# Design review: a nanobody against a PIN family toxin

The target is the putative toxin-antitoxin system toxin component, PIN family, from Persicitalea jodogahamensis.

Target sequence: MVIILDTNVLLSALFFKSGLSAAVLNYAILGNEPITSEWLLTEFHTKLNSPAFRKKNRNYHFDEETISRITDFTRHAFKLLTPDNPLPTLCRDPDDNNVLQLAEYGQAHYLITGDKDLLILKNFGSCQIVSPRSFAQLVGIIQ

Starting nanobody, numbered sequentially along the chain: EVQLVESGGGLVQAGGSLRLSCVASGITISDSILAWYRQPPGNERDWVATIFFEVTFYADSVKGRFTVSRDNAKNTLYLQMNSLEPEDTATYYCWDFASGIWGQGTLVTVSS

All structures and outcomes here are computed predictions, with nothing measured in a lab.

## 1. D31N+I33V+F53Y

With D31N+I33V+F53Y present, the binder's hold on the target is predicted to loosen. In the starting design, which is the first baseline, binder I33 rests against target L14, binder F53 meets target N26, and binder D31 grazes target K17 and S18.

The edits remove a negative charge near a lysine, shorten a hydrophobic side chain and add a hydroxyl to a ring. Any of these could matter, but the variant cannot be placed reliably on the target, so the cause stays open.

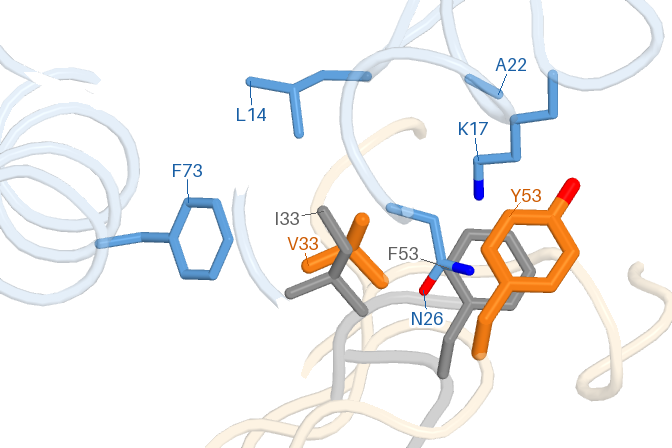
Binder edits F53Y+I33V near target L14, K17, A22, N26 and F73, with old side chains gray, new ones orange and target residues blue. Throughout, dashed lines are the polar contacts of just the one model drawn; the description keeps to bonds found in a majority of the models.

## 2. I27Y+S99A+G100Y

Carrying I27Y+S99A+G100Y, the binder is expected to bind far less readily. In the baseline's CDR3, S99 lies against target Y60 and G100 brushes target H61 and T66, while I27 in CDR1 just reaches target K17. Two added tyrosines may crowd these margins, or the loop may miss glycine's flexibility. No dependable pose is available to check either idea.

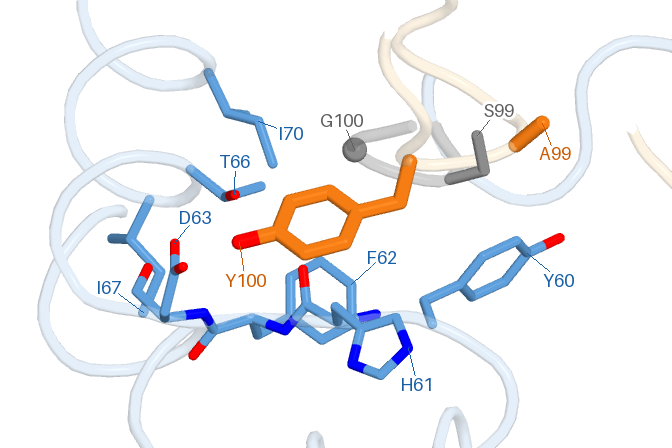
Binder edits G100Y+S99A laid onto the baseline pose, near target Y60, H61, F62 and T66.

## 3. S30E+E54T+A98H

The short version for S30E+E54T+A98H: much better predicted binding. Binder E54 only skims target N26 and L30, whereas T54 hydrogen-bonds to N26 through both its backbone and its side chain. Binder H98 keeps alanine's contact with target F15, adds Y60 and hydrogen-bonds to the backbone of L14. Binder position 30 has no steady contact before or after.

A short hydroxyl side chain plausibly suits the asparagine's amide, and histidine can both pack among aromatic rings and bond to a backbone. The gain cannot be assigned to one edit. All three carry forward as the new baseline.

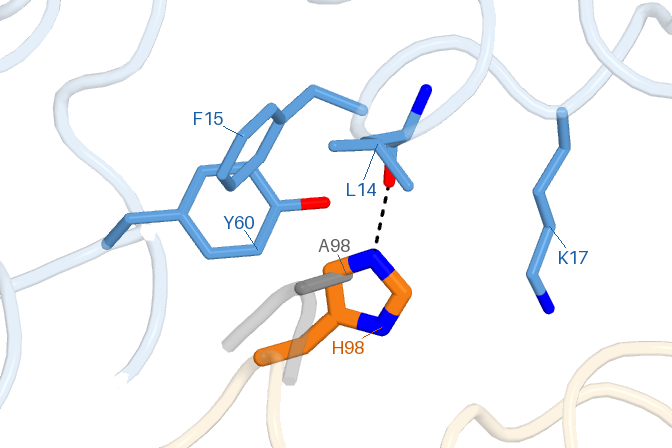
Binder edit A98H with target L14, F15, K17 and Y60.

## 4. S32G+V55A+F97L

Benchmarked against the baseline, S32G+V55A+F97L ranks lower for predicted binding. Binder F97 covers a hydrophobic patch of target L14, F15, I70 and F73, and L97 reaches all but L14. Binder A55 keeps target L30 but gives up I29, which binder F57 picks up while leaving target H76. Binder position 32 makes no steady contact either way.

Both hydrogen bonds from binder T54 to target N26 also vanish, so the cost may lie partly in how CDR2 settles.

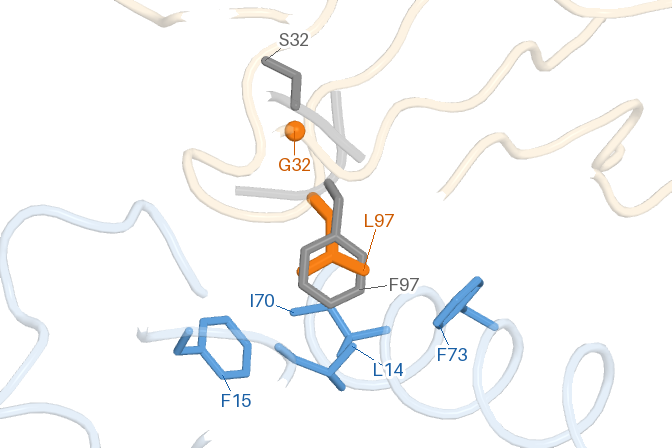
Binder edits F97L+S32G with target L14, F15, I70 and F73.

## 5. D31Q+F97M+H98Y

Compared with the baseline, the binder carrying D31Q+F97M+H98Y shows a large loss of predicted affinity. Binder Y98 keeps histidine's contacts, adds target K17 and forms a backbone-to-backbone hydrogen bond with target H61. The backbone of binder Q31 also bonds to K17.

However, binder M97 loses target L14 and F15, retaining only I70 and F73. Target N26 loses binder F52 and the backbone bond from T54, and binder F57 trades target H76 for I29. New bonds at the rim apparently do not repay these losses.

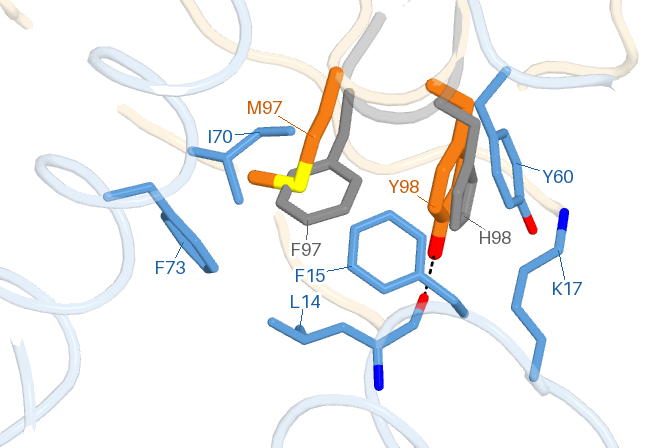
Binder edits H98Y+F97M with target L14, F15, K17, Y60, I70 and F73.

## 6. F57Q+F97G+S99R

With F57Q+F97G+S99R in place, the modelled hold on the target loosens sharply. Lacking a side chain, binder G97 gives up the packing against target L14, F15, I70 and F73. Binder Q57 stays on target F73 and H76 but loses A77, and binder R99 only grazes target Y60 and H61. Binder F52 and F53 also come away from target N26. Removing two aromatic rings probably leaves too much hydrophobic surface uncovered.

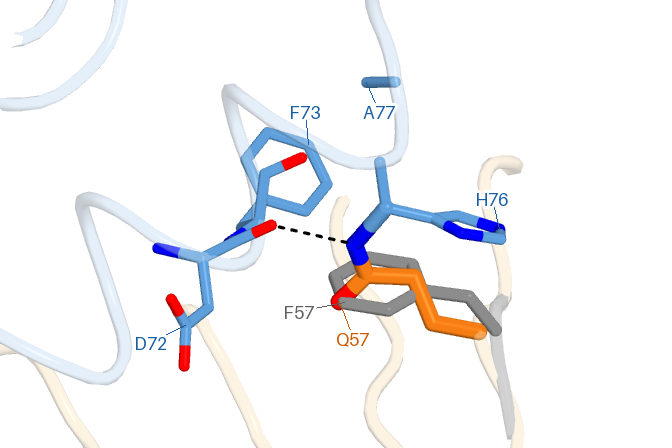
Binder edit F57Q near target D72, F73, H76 and A77, with the old binder laid onto the new pose.

## 7. I33F+F57V+G100E

Given I33F+F57V+G100E, the binder is predicted to engage the target far less readily. Binder F33 still meets target L14 and F73, and binder V57 still meets target F73, H76 and A77. Binder E100 gains hydrogen bonds to the backbone of target H61 and F62.

The losses fall on unedited residues: binder F97 leaves target L14 and F73, and binder H98 loses its bond to L14. The bulkier F33 or the newly anchored E100 may displace CDR3.

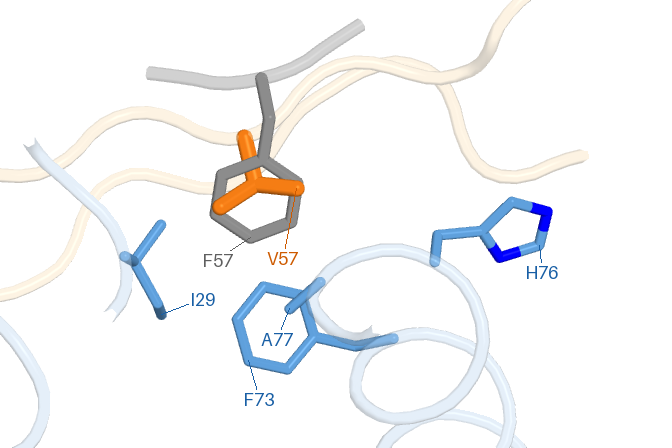
Binder edit F57V with target I29, F73, H76 and A77.

## 8. T54Q+F57I+F97I

In brief, T54Q+F57I+F97I gives worse predicted binding. Binder Q54 keeps the backbone bond to target N26 but lacks threonine's side-chain bond. Binder I97 holds only target I70, losing L14, F15 and F73, and binder I33 also leaves F73. Binder I57 keeps phenylalanine's partners. Glutamine may be too long for the bond to N26, and isoleucine, branched close to the backbone, may be poorly shaped to span the hydrophobic patch.

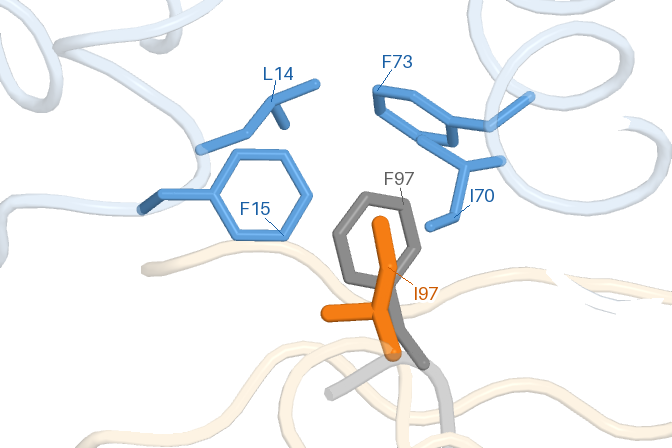
Binder edit F97I with target L14, F15, I70 and F73.

## 9. F52W+V55A+F97L

Set against the baseline, F52W+V55A+F97L ranks lower for computed binding. Binder F52 sits among target L25, N26, I29 and F73, while W52 keeps only L25 and I29. The rest resembles design 4: binder A55 loses target I29, binder L97 loses target L14, and binder T54 loses both bonds to target N26. Tryptophan may fit poorly, but those bonds also break without it in design 4, so it cannot take the blame alone.

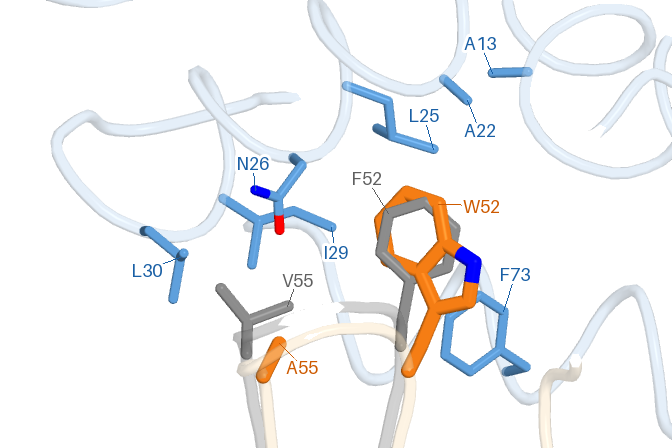
Binder edits F52W+V55A with target L25, N26, I29, L30 and F73.

## 10. I33P+V55T+F97L

Relative to the baseline, the binder carrying I33P+V55T+F97L shows about the same predicted affinity. The pose nevertheless shifts. Binder position 33 moves from target L14 and F73 to F15. Binder T55 leaves target I29 and L30 for L14 and L25 and bonds to N26, while binder L97 touches only target I70.

Binder F52 loses target L25, N26 and I29, but the binder's framework seems to compensate: Y37 bonds to target R69, and both Y37 and W47 meet target F73. The edits are not kept.

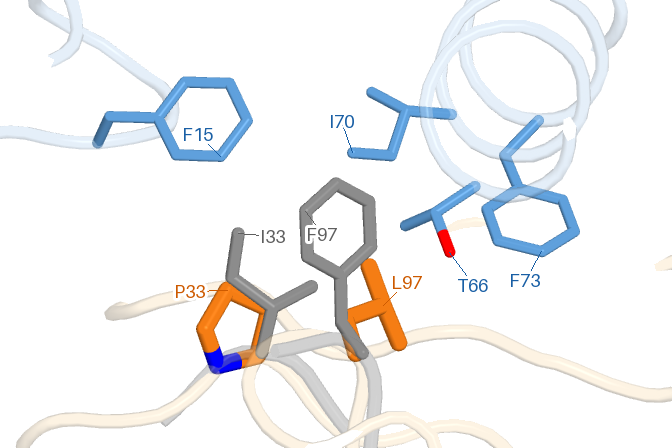
Binder edits F97L+I33P near target F15, T66, I70 and F73, with the old binder laid onto the new pose.

## 11. V55A+F57Y+G100V

Once V55A+F57Y+G100V is present, the binder's grip is expected to weaken greatly. In the baseline, binder V55 covers target I29 and L30, binder F57 lies along target F73, H76 and A77, and binder G100 skims target T66. The added hydroxyl or the branched valine could be hard to accommodate, but the variant has no trustworthy pose, so contacts cannot explain the drop.

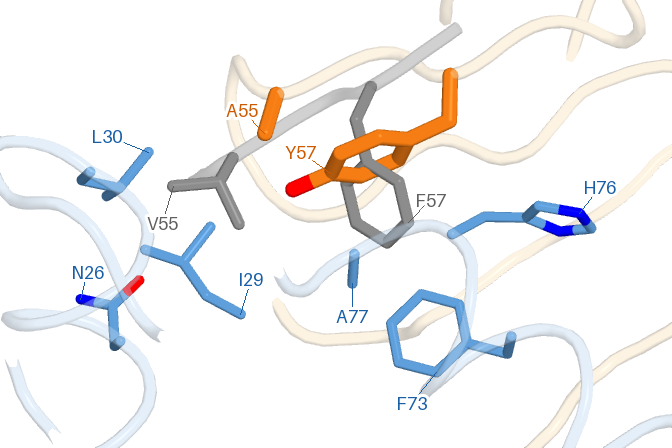
Binder edits F57Y+V55A with target I29, L30, F73, H76 and A77.

## 12. D31G+V55A+F97L

With D31G+V55A+F97L, the binder is modelled as binding less readily. Binder G31 loses aspartate's light touch on target K17. Binder A55 keeps both target I29 and L30 this time, but binder L97 reaches only target F15 and I70, and binder H98 slips off F15.

Binder T54 again loses both bonds to target N26. Added contacts, including binder W95 on target T66 and binder W102 on target E65, appear not to make up the difference.

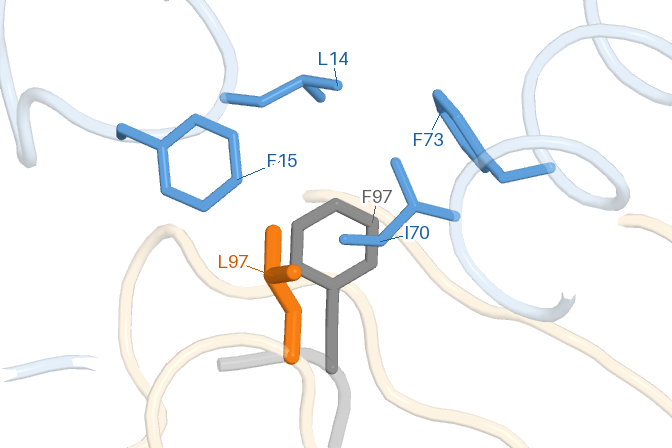
Binder edit F97L with target L14, F15, I70 and F73.

## 13. F52W+F97L+G100N

The short version for F52W+F97L+G100N: weaker binding is expected. As in design 9, binder W52 loses target N26 and F73, and the bonds from binder T54 to N26 disappear, here with V55 unchanged. Binder L97 keeps only target F15 and I70, while binder N100 settles against target F62 and T66. The repeated pattern suggests that tryptophan is too bulky at 52, though neither design isolates it.

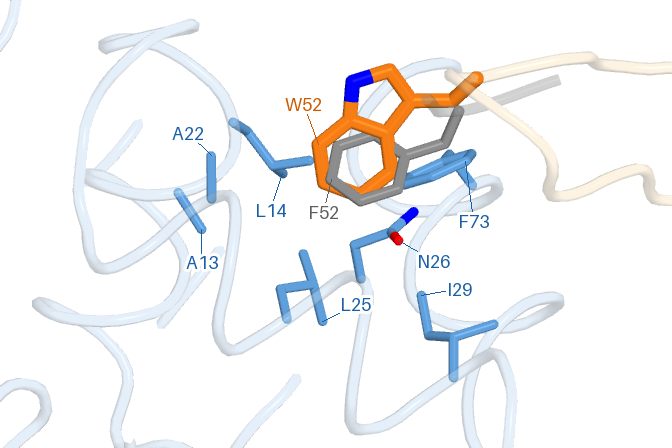
Binder edit F52W with target A22, L25, N26, I29 and F73.

## 14. F52T+F53S+V55Q

Benchmarked against the baseline, F52T+F53S+V55Q ranks far lower for predicted binding. Binder F52, F53 and V55 together cover a largely nonpolar helix face of target A22, L25, N26, I29 and L30. Making all three polar, and two of them much smaller, probably removes much of CDR2's hydrophobic packing. That inference rests on the old contacts, since no reliable new pose emerges.

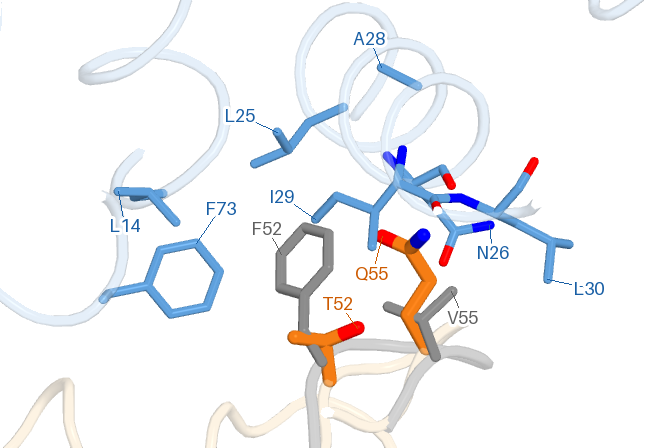
Binder edits F52T+V55Q laid onto the baseline pose, near target L25, N26, I29, L30 and F73.

## 15. F53Q+V55A+F97L

Compared with the baseline, the binder carrying F53Q+V55A+F97L shows a large gain in predicted affinity. Binder Q53 meets target A22 and N26 just as phenylalanine does. Binder A55 keeps target I29 and L30 and adds a bond from its backbone to N26, while both bonds from binder T54 survive. Binder L97 covers target F15, I70 and F73. Binder F52 gains target A22 and hands target I29 to binder F57.

V55A+F97L also appears in designs 4, 9 and 12, which all lose the T54 bonds and rank lower. Glutamine at 53 may let CDR2 seat more closely alongside the smaller alanine. Each of those designs has its own third edit, however, so F53Q is not isolated. All three edits carry forward as the new baseline.

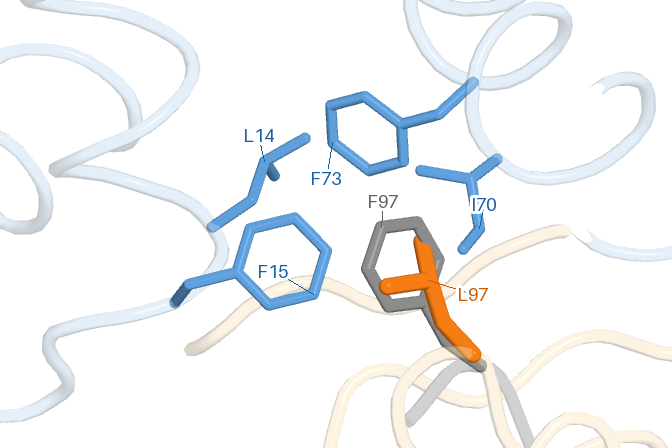
Binder edit F97L beside target L14, F15, I70 and F73.

## 16. I33L+F52Y+F57L

With I33L+F52Y+F57L present, the predicted hold on the target stays about level. Binder Y52 bonds to the backbone of target A13 but loses L14 and F73. Binder L33 also leaves target L14, and binder L57 leaves target H76. Elsewhere, binder Y37 bonds to target R69, binder L97 trades target F73 for L14, and binder H98 loses target F15. Gains and losses seem to cancel, and the baseline stands.

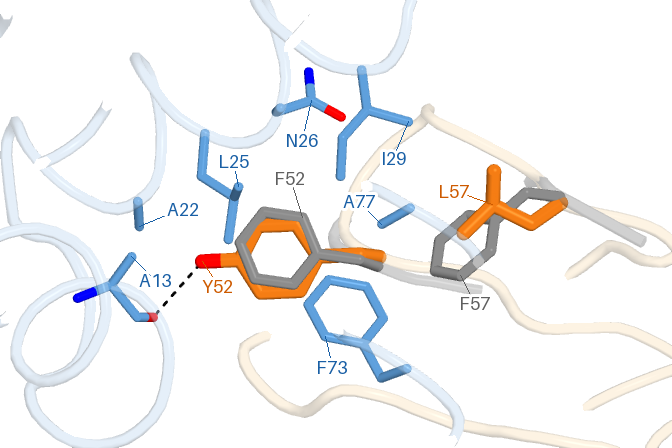
Binder edits F52Y+F57L with target A13, A22, L25, N26, I29, F73 and A77.

## The resulting design

Design 15 is the best overall, with far better predicted binding than the start and a confidently modelled interface. It carries S30E+F53Q+E54T+V55A+F97L+A98H.

Final sequence: EVQLVESGGGLVQAGGSLRLSCVASGITIEDSILAWYRQPPGNERDWVATIFQTATFYADSVKGRFTVSRDNAKNTLYLQMNSLEPEDTATYYCWDLHSGIWGQGTLVTVSS

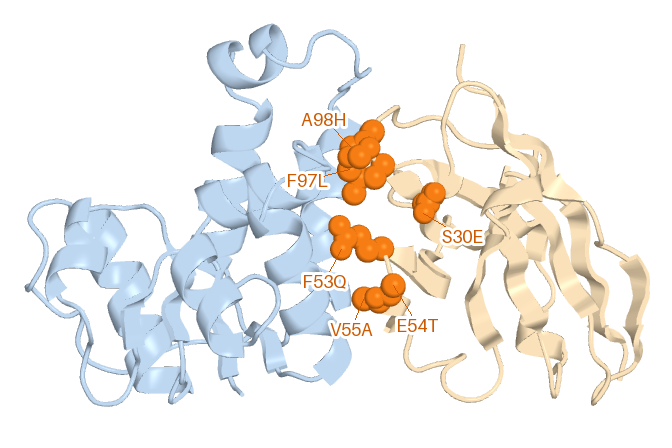
The whole final complex, with the target pale blue, the binder pale orange and side chains that differ from the start as orange spheres.

## What this target wants from a binder

The predictions favor hydrophobic coverage of target L14, F15, I70 and F73, flanked by well-placed hydrogen bonds. Binder I33, T50, F52, F57 and L97 all converge on target F73. Around them, binder W47 meets target H76, and binder W95 and W102 lie against target R69, though these tryptophans are never varied.

In CDR2, the favored arrangement surrounds target N26: glutamine at 53, a short hydrogen-bonding threonine at 54 and a small alanine at 55. Phenylalanine suits 52 and 57, with tyrosine and leucine respectively tolerated alongside I33L. In CDR3, position 97 needs a hydrophobic side chain that spans the patch, such as leucine or phenylalanine. Histidine at 98 packs against target F15 and Y60 while bonding to the backbone of L14.

The predictions disfavor combinations that break the bonds from binder T54 to target N26, put tryptophan at 52, make 52, 53 and 55 polar together, or place glycine, isoleucine or methionine at 97. Every design that replaces binder G100 also ranks lower, even when it gains contacts there. All of these preferences come from grouped edits, and V55A+F97L shows that the same pair can fare very differently depending on what accompanies it.